Researcher: The target is a HigB family toxin of a type II toxin-antitoxin system, from a Poribacteria bacterium.

Target sequence: MRIDRENELAKFAERHPNTRASLNHWAQLMREGSFKSIIELREAFGRVAPVKVRPKRFNRDSITLTVFNISGNDARLIAVVHYAKQVVIIDQVLTHDEYDTGNWRK

Starting minibinder sequence: NLSIDQQSFLDYFPDEALELLGSYELIIVFLKAIKENDKEGFLSSIGGSFDKELIAKYFDFFLEMFKELAGDNYKDLIDYFIDWFERNQ

The two are predicted to dock like this:
């Protein structure tokens, strides 16, 4: 799959160097793979969860985000996955504490 | 008190289950089968118009998600959804 906004991984790894290897591995698997559903993503990446959100600022219908656990609980990678187009758009990479605030859903 | 992961899945599951199975009544039967880990019983009970291979994969996926979100209490989470669908028929 093609990765959009991939520089977000490097930005997060600069602040959290212990996550760099796991983020690079995630990017390698994502580029090399062709995933057709959340089921296939879970087979490859393990803990992956779908999340439905309704963005208030854009007055849009609900969208499904995909949340990947990186380095156990060290980071959460939040992306939009377009299975038909084979594109993954990185929305954010968050620490466990940042993720638990829930602000990324708003 | 639900975790952020639990809350996030609660918004996802009803719409995905409805897309897969088409009716609240069938979703309730499906959830009861997941609770008892009776995939073959459920697959045998549905008609030939259903994609049984796909439904079998979603059965395993939803069971795994319930266990990841609620651990040993995953049957209580399933009961929450059964009750929700029963009330919203």
């Amino acid at each position: 799959m093609r990765i959009d906004r991939e520089n977000e991984l490097a930005k997060f790894a600069e602040r959290h160097p212990n996550t760099r290897a796991s983020l690079n591995h995630w990017a390698q698997l994502m580029r090399e793979g062709s995933f057709k559903s959340i089921i296939e993503l879970r087979e490859a990446f393990g803990r992956v969860a779908p999340v439905k959100v309704r963005p208030k600022r854009f007055n849009r219908d609900s969208i499904t985000l995909t949340v990947f656990n990186i380095s156990g609980n060290d980071a959460r990678l939040i992306a939009v996955v377009h299975y038909a187009k084979q594109v993954v758009i990185i929305d954010q990479v968050l620490t466990h504490d940042e993720y638990d605030t829930g602000n990324w859903r708003k | 008190n639900l975790s952020i992961d639990q809350q996030s899945f609660l918004d996802y599951f009803p719409d995905e289950a409805l897309e897969l199975l088409g009716s609240y009544e069938l979703i309730i039967v499906f959830l009861k089968a997941i609770k008892e880990n009776d995939k073959e019983g459920f697959l045998s009970s549905i008609g030939g118009s259903f994609d049984k291979e796909l439904i079998a994969k979603y059965f395993d996926f939803f069971l795994e998600m319930f266990k990841e979100l609620a651990g040993d209490n995953y049957k209580d989470l399933i009961d929450y959804f059964i009750d929700w669908f029963e009330r919203n028929q």

Modeller: All structures and changes in binding here are computed predictions, unconfirmed by measurement.

Researcher: If Pro14→Lys, Glu25→Lys and Glu40→Asp were made in the binder, would binding suffer?

Modeller: No, predicted binding improves greatly. None of these positions holds a steady target contact before or after, but the binder's first helix rearranges its contacts. Its Asp5 gains a salt bridge to target Arg105, Ser8 a hydrogen bond to the backbone of target Lys52, and Asp11 packing against that lysine. Meanwhile binder Ile4, Asp5 and Ser8 lose contact with target Gly102, Tyr99 and Val51, respectively. Removing the proline may let the helix settle differently, though no mutation is tested alone. This mutant becomes the parent.

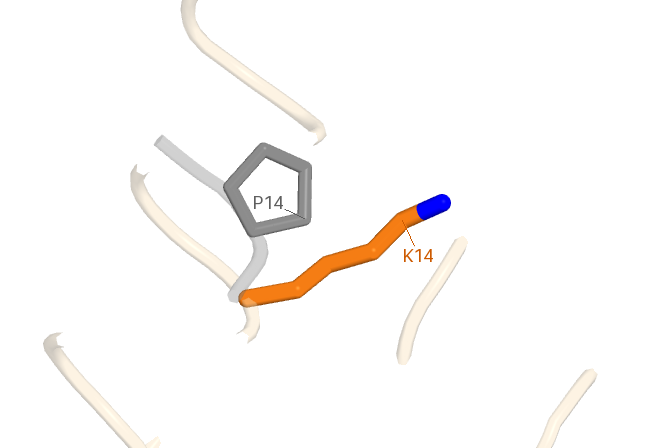
Pro14→Lys has no target residue near enough to draw; close-ups show old side chains in gray, new ones in orange and target residues in blue. The close-ups each come from a single predicted structure, whose polar contacts are dashed; the description keeps to bonds found in a majority of the models.

Researcher: Would ordering Ser8→Leu, Tyr12→Glu, Lys57→Arg and Glu64→Leu give me a better binder than I have now?

Modeller: No, a far worse one is predicted, with no reliable bound arrangement. In the parent, Ser8 hydrogen-bonds to target Lys52 and Arg105, and Tyr12 rests on target Pro50 and Thr64. On the binder's fourth helix, Lys57 lies against target Ile39 and Glu64 pairs with target Arg42. Leucine side chains supply neither hydrogen bonds nor charge, and glutamate replaces a ring with an acid, so several losses may add up.

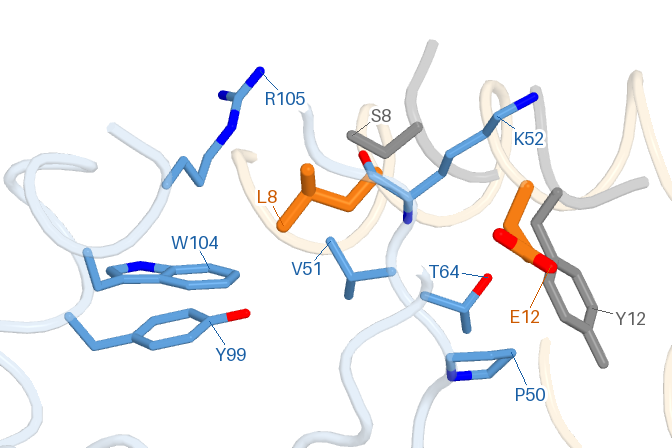
Tyr12→Glu and Ser8→Leu, with target residues including Pro50, Lys52, Thr64 and Arg105.

Researcher: Do Ile4→Trp, Tyr12→Ile, Tyr58→Val and Phe61→Leu push affinity up or down?

Modeller: Sharply down, in the prediction, and the binder cannot be placed with confidence. The parent's Phe61 nestles among target Ile38, Ile39, Arg42 and Pro50, while its Tyr58 covers target Ile39. Shrinking these rings and Tyr12 probably leaves that largely nonpolar surface poorly covered. Tryptophan also adds bulk where binder Ile4 meets target Arg105.

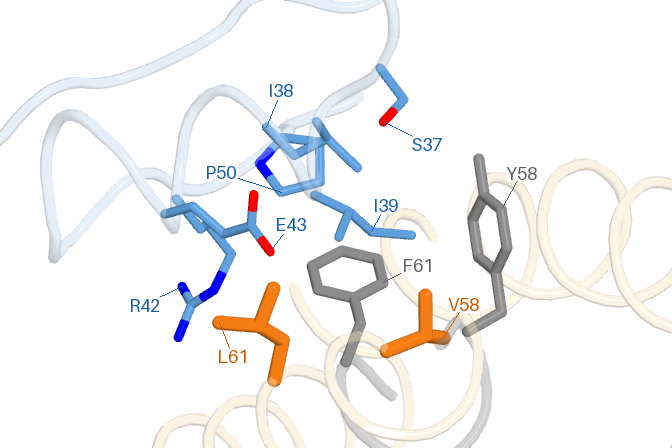
Phe61→Leu and Tyr58→Val, with target residues including Ile38, Ile39, Arg42 and Pro50.

Researcher: How does the mutant with Ile4→Gly, Asp5→Tyr, Asp11→Ser and Glu64→Leu fare against the parent?

Modeller: It is predicted to fare much worse. Binder Tyr5 finds packing on target Tyr99 and Trp104 but gives up the salt bridge to target Arg105. Binder Gly4 only grazes that arginine, and Ser8 loses its hydrogen bond to it. Binder Ser11 still touches target Lys52, but Leu64 hardly reaches target Arg42. The new aromatic packing apparently cannot make up for loosening the hold on both arginines.

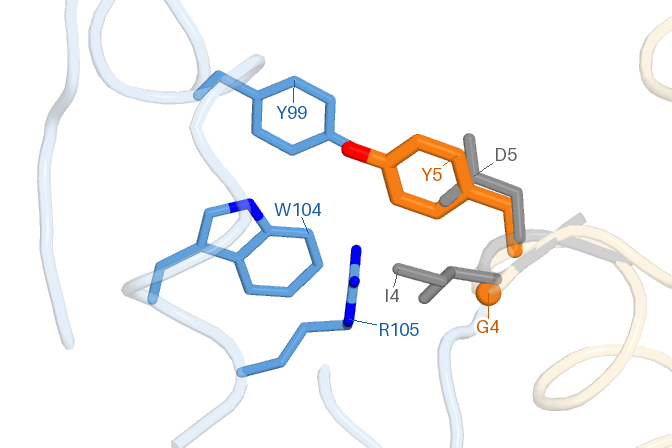
Asp5→Tyr and Ile4→Gly, with target Tyr99, Trp104 and Arg105.

Researcher: Is the effect of Ile4→Val, Ser8→Asn and Asp11→Asn on affinity positive, negative or null?

Modeller: Strongly negative, as modelled. Binder Val4 and Asn11 keep only faint contact with target Arg105 and Lys52, respectively. Binder Asn8 lies against target Val51, without the serine's hydrogen bonds. Even modest substitutions seem to matter along this helix, perhaps because both side-chain length and charge have to match the target.

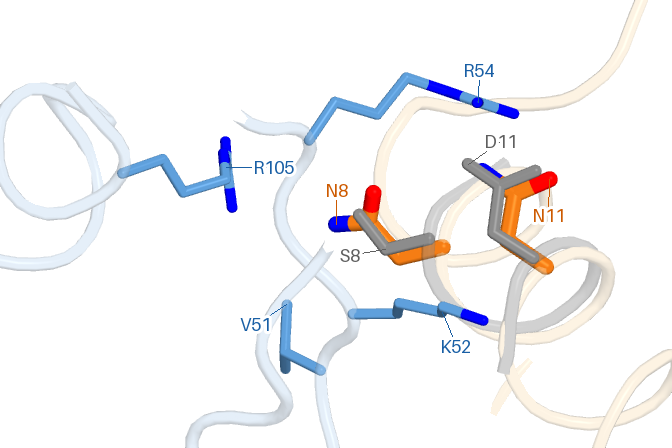
Ser8→Asn and Asp11→Asn, with target Val51, Lys52, Arg54 and Arg105.

Researcher: Is binding impaired by Ser44→Lys, Phe50→His and Asp72→Ser?

Modeller: No, predicted binding is preserved at about the same level. Binder position 44 is in the third helix and the others are in loops. Neither old nor new side chains engage the target steadily, which probably explains the tolerance. The parent stays.

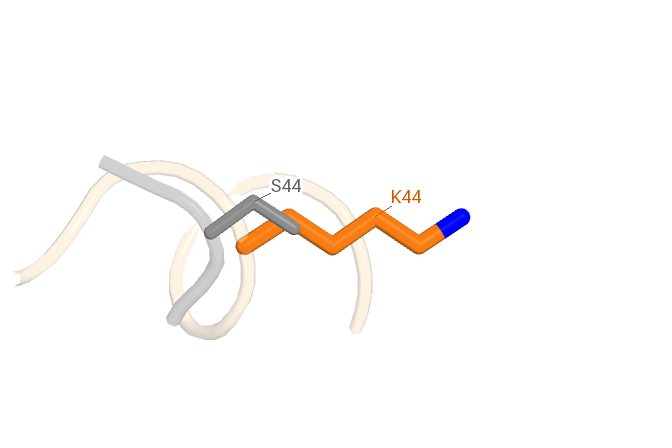
Ser44→Lys, with no target residue close enough to show.

Researcher: If Asp5→Gln, Ser8→Tyr and Met65→Trp were made, would binding suffer?

Modeller: Yes, it is expected to suffer badly, and no dependable complex emerges. Glutamine removes the charge that pairs binder Asp5 with target Arg105. Tyrosine puts a large ring at the small, hydrogen-bonding Ser8, and tryptophan replaces the flexible Met65 that lies on target Pro50. Crowding is plausible, but without a trustworthy structure it remains a guess.

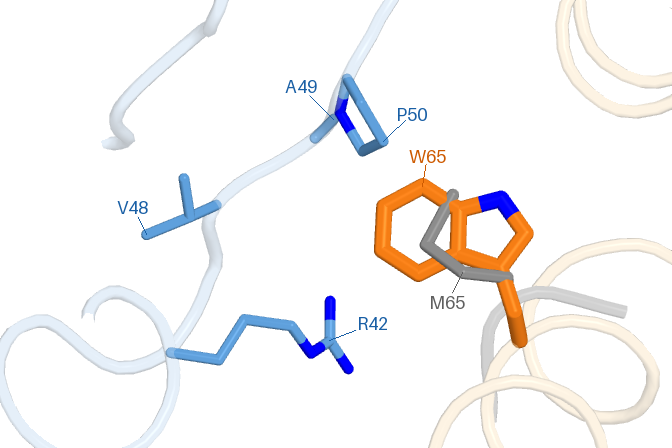
Met65→Trp, with target Arg42, Val48, Ala49 and Pro50.

Researcher: Would ordering Asn1→Ser, Phe9→Trp, Leu54→Thr and Ile55→Val give me a better binder?

Modeller: Yes, a better binder is predicted. Trp9, in the binder's first helix, brushes target Pro50, with which the phenylalanine had no steady contact. The other positions, at the amino terminus and in the fourth helix, make no lasting target contact either way. The larger ring may help, but so light a touch hardly explains the gain, and the credit belongs to the set. All four mutations join the parent.

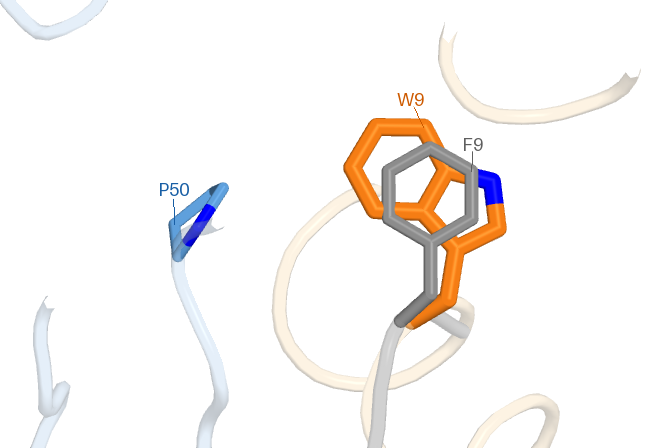
Phe9→Trp, with target Pro50.

Researcher: What is your opinion of Ser8→Gln, Tyr58→Leu and Glu64→Gln: affinity up or down?

Modeller: Predicted affinity goes far down, and the binder's placement becomes uncertain. Glutamine at binder position 8 is polar but may be too long to reproduce the serine's hydrogen bonds. At 64 it keeps glutamate's shape without the charge that attracts target Arg42. Leucine at 58 also removes the ring lying on target Ile39.

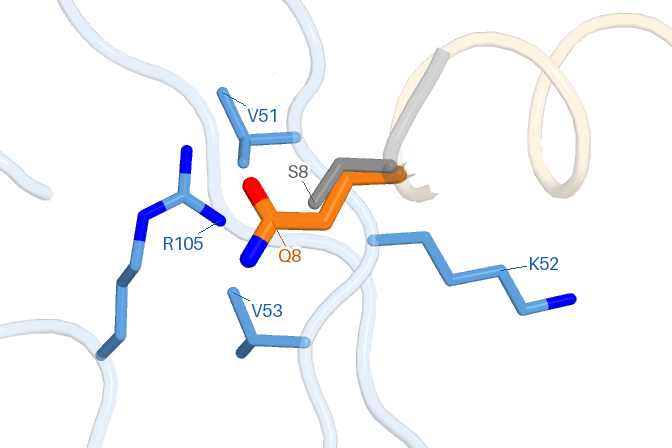
Ser8→Gln, with the mutant laid onto the parent's pose beside target Val51, Lys52, Val53 and Arg105.

Researcher: Briefly, how does the mutant with Ser49→Gly, Phe50→His and Asp72→Ser compare with the parent?

Modeller: It fares about equally in the prediction. These are all binder loop positions, without steady target contacts in either form. The loops seem to accept changes in flexibility and polarity, but the mutations offer no clear gain and are not kept.

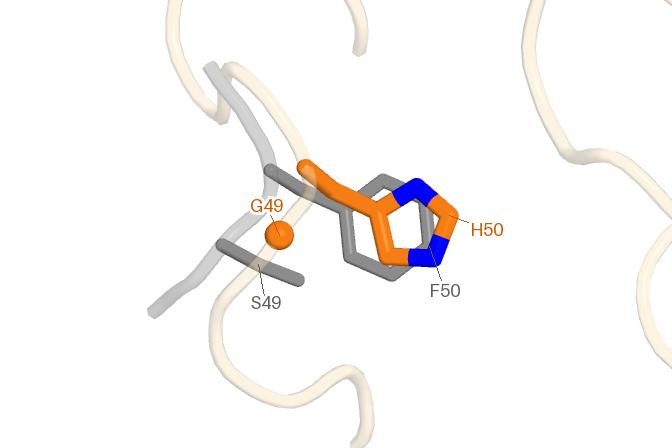
Ser49→Gly and Phe50→His, with no target residue within drawing range.

Researcher: Is the effect of Leu10→Phe, Tyr12→Phe, Gly41→Asp and Lys52→Pro, all in the binder, positive, negative or null?

Modeller: Negative for predicted affinity. Binder Phe12 sits on target Pro50 and Thr64 as the tyrosine did, and the other positions have no steady target contact before or after. The contacts therefore do not explain the decline. The missing hydroxyl could matter, as could a proline in the binder's fourth helix.

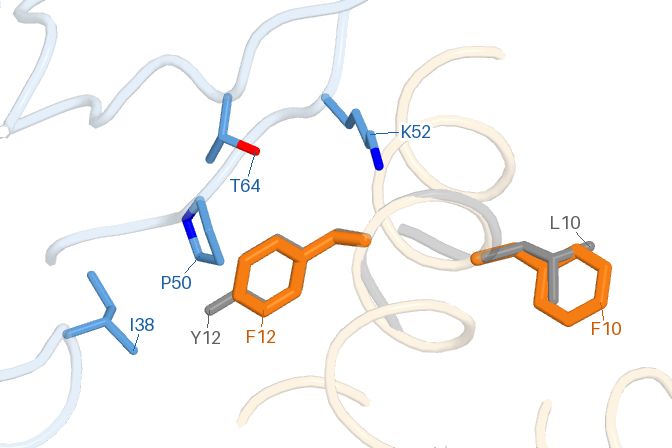
Tyr12→Phe and Leu10→Phe, with target Ile38, Pro50, Lys52 and Thr64.

Researcher: Is binding impaired by Ile4→Val, Tyr12→Thr, Phe61→Trp and Glu68→Asp?

Modeller: Yes, severely, according to the prediction. Binder Val4 still packs against target Arg105. Binder Thr12 keeps target Pro50 and hydrogen-bonds to the backbone there and at Lys52, but leaves Thr64. Binder Trp61 loses target Ile39, and Asp68 pairs with target Arg47 instead of Arg42. Nearby, binder Lys57 gains a salt bridge to target Glu43, while Met65 comes off target Pro50. I infer that the new polar contacts are a poor exchange for the original packing and Arg42 pairing.

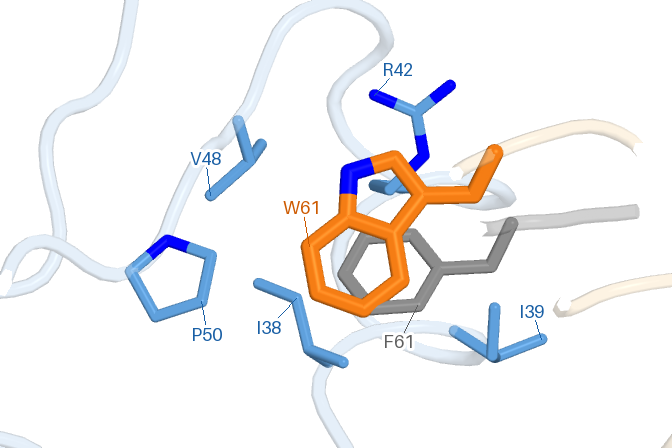
Phe61→Trp, with target Ile38, Ile39, Arg42, Val48 and Pro50.

Researcher: Would binding suffer with Ser8→Val, Phe61→Trp, Glu64→Asn and Glu68→Asp?

Modeller: Yes, a large loss is predicted, with no convincing bound structure. The parent's Glu64 and Glu68 both form salt bridges with target Arg42; asparagine is neutral, and aspartate has less reach. Valine lacks the hydroxyl of binder Ser8, and tryptophan may fit poorly in the space Phe61 occupies. Both contacting helices are altered, so no single cause stands out.

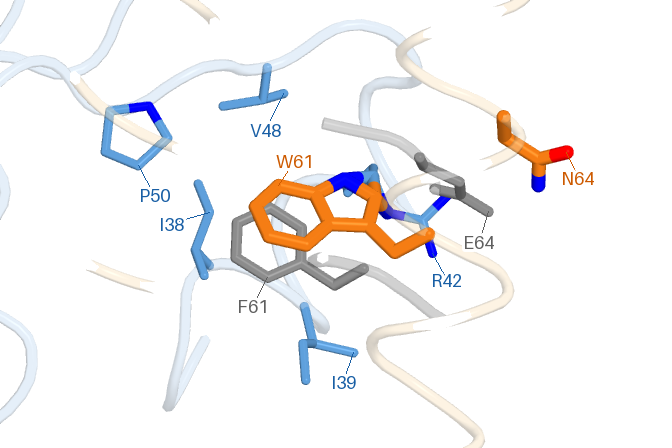
Phe61→Trp and Glu64→Asn, with target residues including Ile39, Arg42 and Pro50.

Researcher: Would ordering Ser44→Lys, Ser49→Gly and Asp72→Ser get me a better binder?

Modeller: No, a roughly equivalent one is expected. These binder positions stay out of steady contact with the target. Adding a positive charge and removing a negative one seems to matter little away from the interface, and the parent is unchanged.

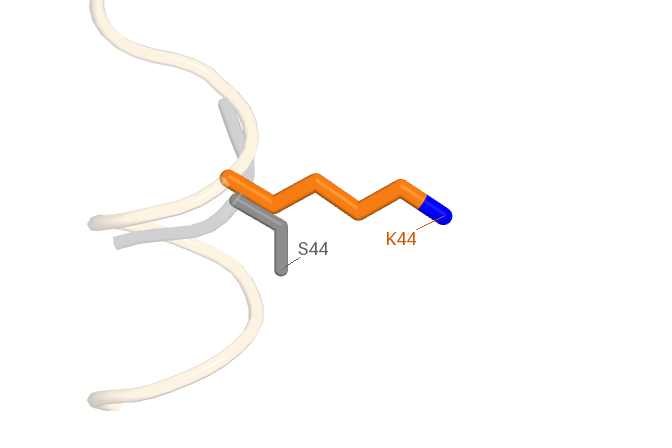
Ser44→Lys, with no target residue near enough to appear.

Researcher: Do Asp5→Glu, Ser8→Pro and Glu64→Asp move affinity up or down?

Modeller: Down, as computed. Binder Glu5 packs and hydrogen-bonds with target Tyr99 instead of pairing with Arg105. Binder Pro8 lies on target Val51 and Val53 and makes a backbone-to-backbone hydrogen bond with Lys52, but lacks the serine's bond to Arg105. Binder Ile4 gains a backbone hydrogen bond to that arginine and Tyr12 reaches target Val51, while Lys57 leaves target Ile39. Binder Asp64 scarcely meets target Arg42. Both acids keep their charge yet lose their salt bridges, suggesting that length matters too.

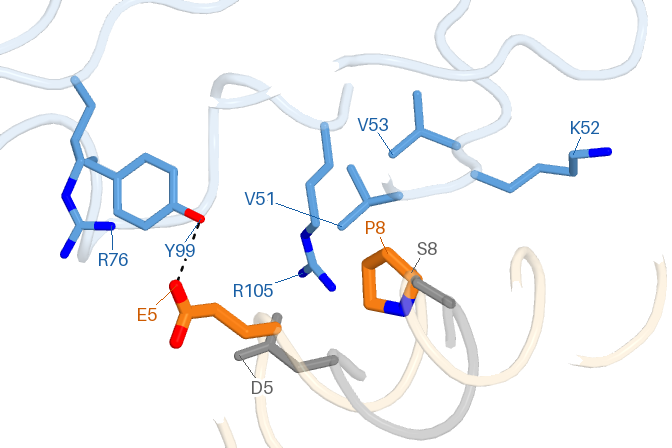
Ser8→Pro and Asp5→Glu, with target residues including Val51, Lys52, Val53, Tyr99 and Arg105.

Researcher: How does the mutant with Ser8→Val, Lys57→Glu and Tyr58→Phe fare beside the parent?

Modeller: Far worse in the prediction, with no well-defined placement on the target. Valine again removes the hydroxyl of binder Ser8. The parent's Lys57 and Tyr58 both rest on target Ile39. Phenylalanine keeps the ring, but glutamate offers less hydrocarbon for packing than lysine and might be repelled by target Glu43.

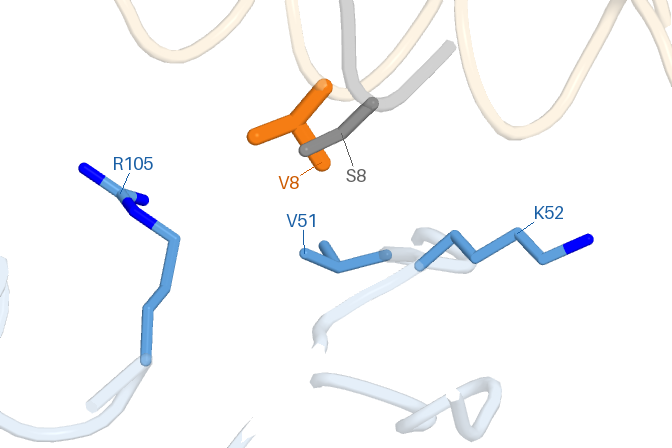
Ser8→Val, with target Val51, Lys52 and Arg105.

Researcher: Is the effect of Ile4→Leu, Phe61→Tyr, Met65→Ser and Glu68→Asp positive, negative or null?

Modeller: Predicted to be heavily negative, and no bound arrangement is trustworthy. Tyrosine brings a hydroxyl into the mostly nonpolar surroundings of binder Phe61, and serine is probably too small to cover target Pro50 as Met65 does. Aspartate shortens an acid paired with target Arg42, while leucine reshapes the side chain against target Arg105. Any of these could contribute.

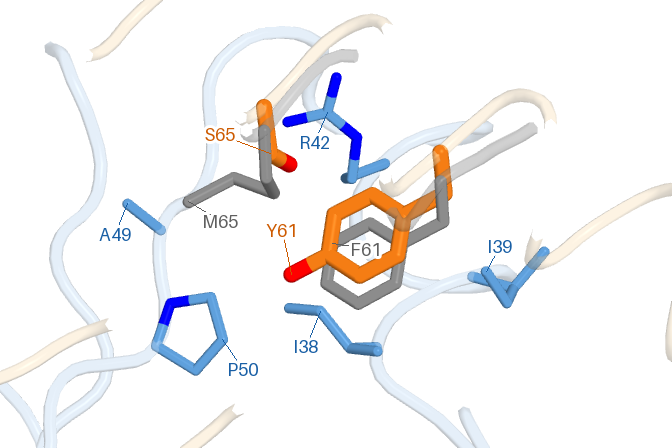
Phe61→Tyr and Met65→Ser, with target Ile38, Ile39, Arg42, Ala49 and Pro50.

Researcher: Which design is best overall?

Modeller: The current parent, carrying Pro14→Lys, Glu25→Lys, Glu40→Asp, Asn1→Ser, Phe9→Trp, Leu54→Thr and Ile55→Val. It is predicted to bind far better than the starting design, with a confidently modelled interface.

Final sequence: SLSIDQQSWLDYFKDEALELLGSYKLIIVFLKAIKENDKDGFLSSIGGSFDKETVAKYFDFFLEMFKELAGDNYKDLIDYFIDWFERNQ

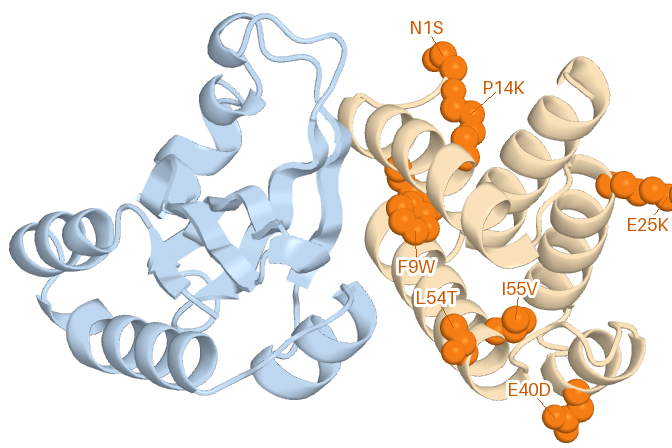
The whole final complex, with the target pale blue, the binder pale orange and side chains that differ from the start as orange spheres.

Researcher: What does this target want from a binder?

Modeller: The predictions favor nonpolar packing flanked by well-placed acids. On the binder's fourth helix, that means Phe61 among target Ile38, Ile39, Arg42 and Pro50, with Lys57 and Tyr58 on target Ile39 and Met65 on target Pro50. The long acids Glu64 and Glu68 pair with target Arg42.

On the binder's first helix, they favor Ile4 and the short acid Asp5 against target Arg105, and a small hydroxyl at Ser8 bonding to that arginine and the backbone of target Lys52. Binder Asp11 and Asp15 meet that lysine, and the ring of Tyr12 covers target Pro50 and Thr64.

They disfavor replacing binder Ser8, neutralizing or resizing the interface acids, and shrinking the contacting rings or enlarging Phe61, although these changes always come in groups, so individual blame is uncertain. Both predicted gains arise from changing positions that had no steady target contact, while keeping the side chains that carry the interface.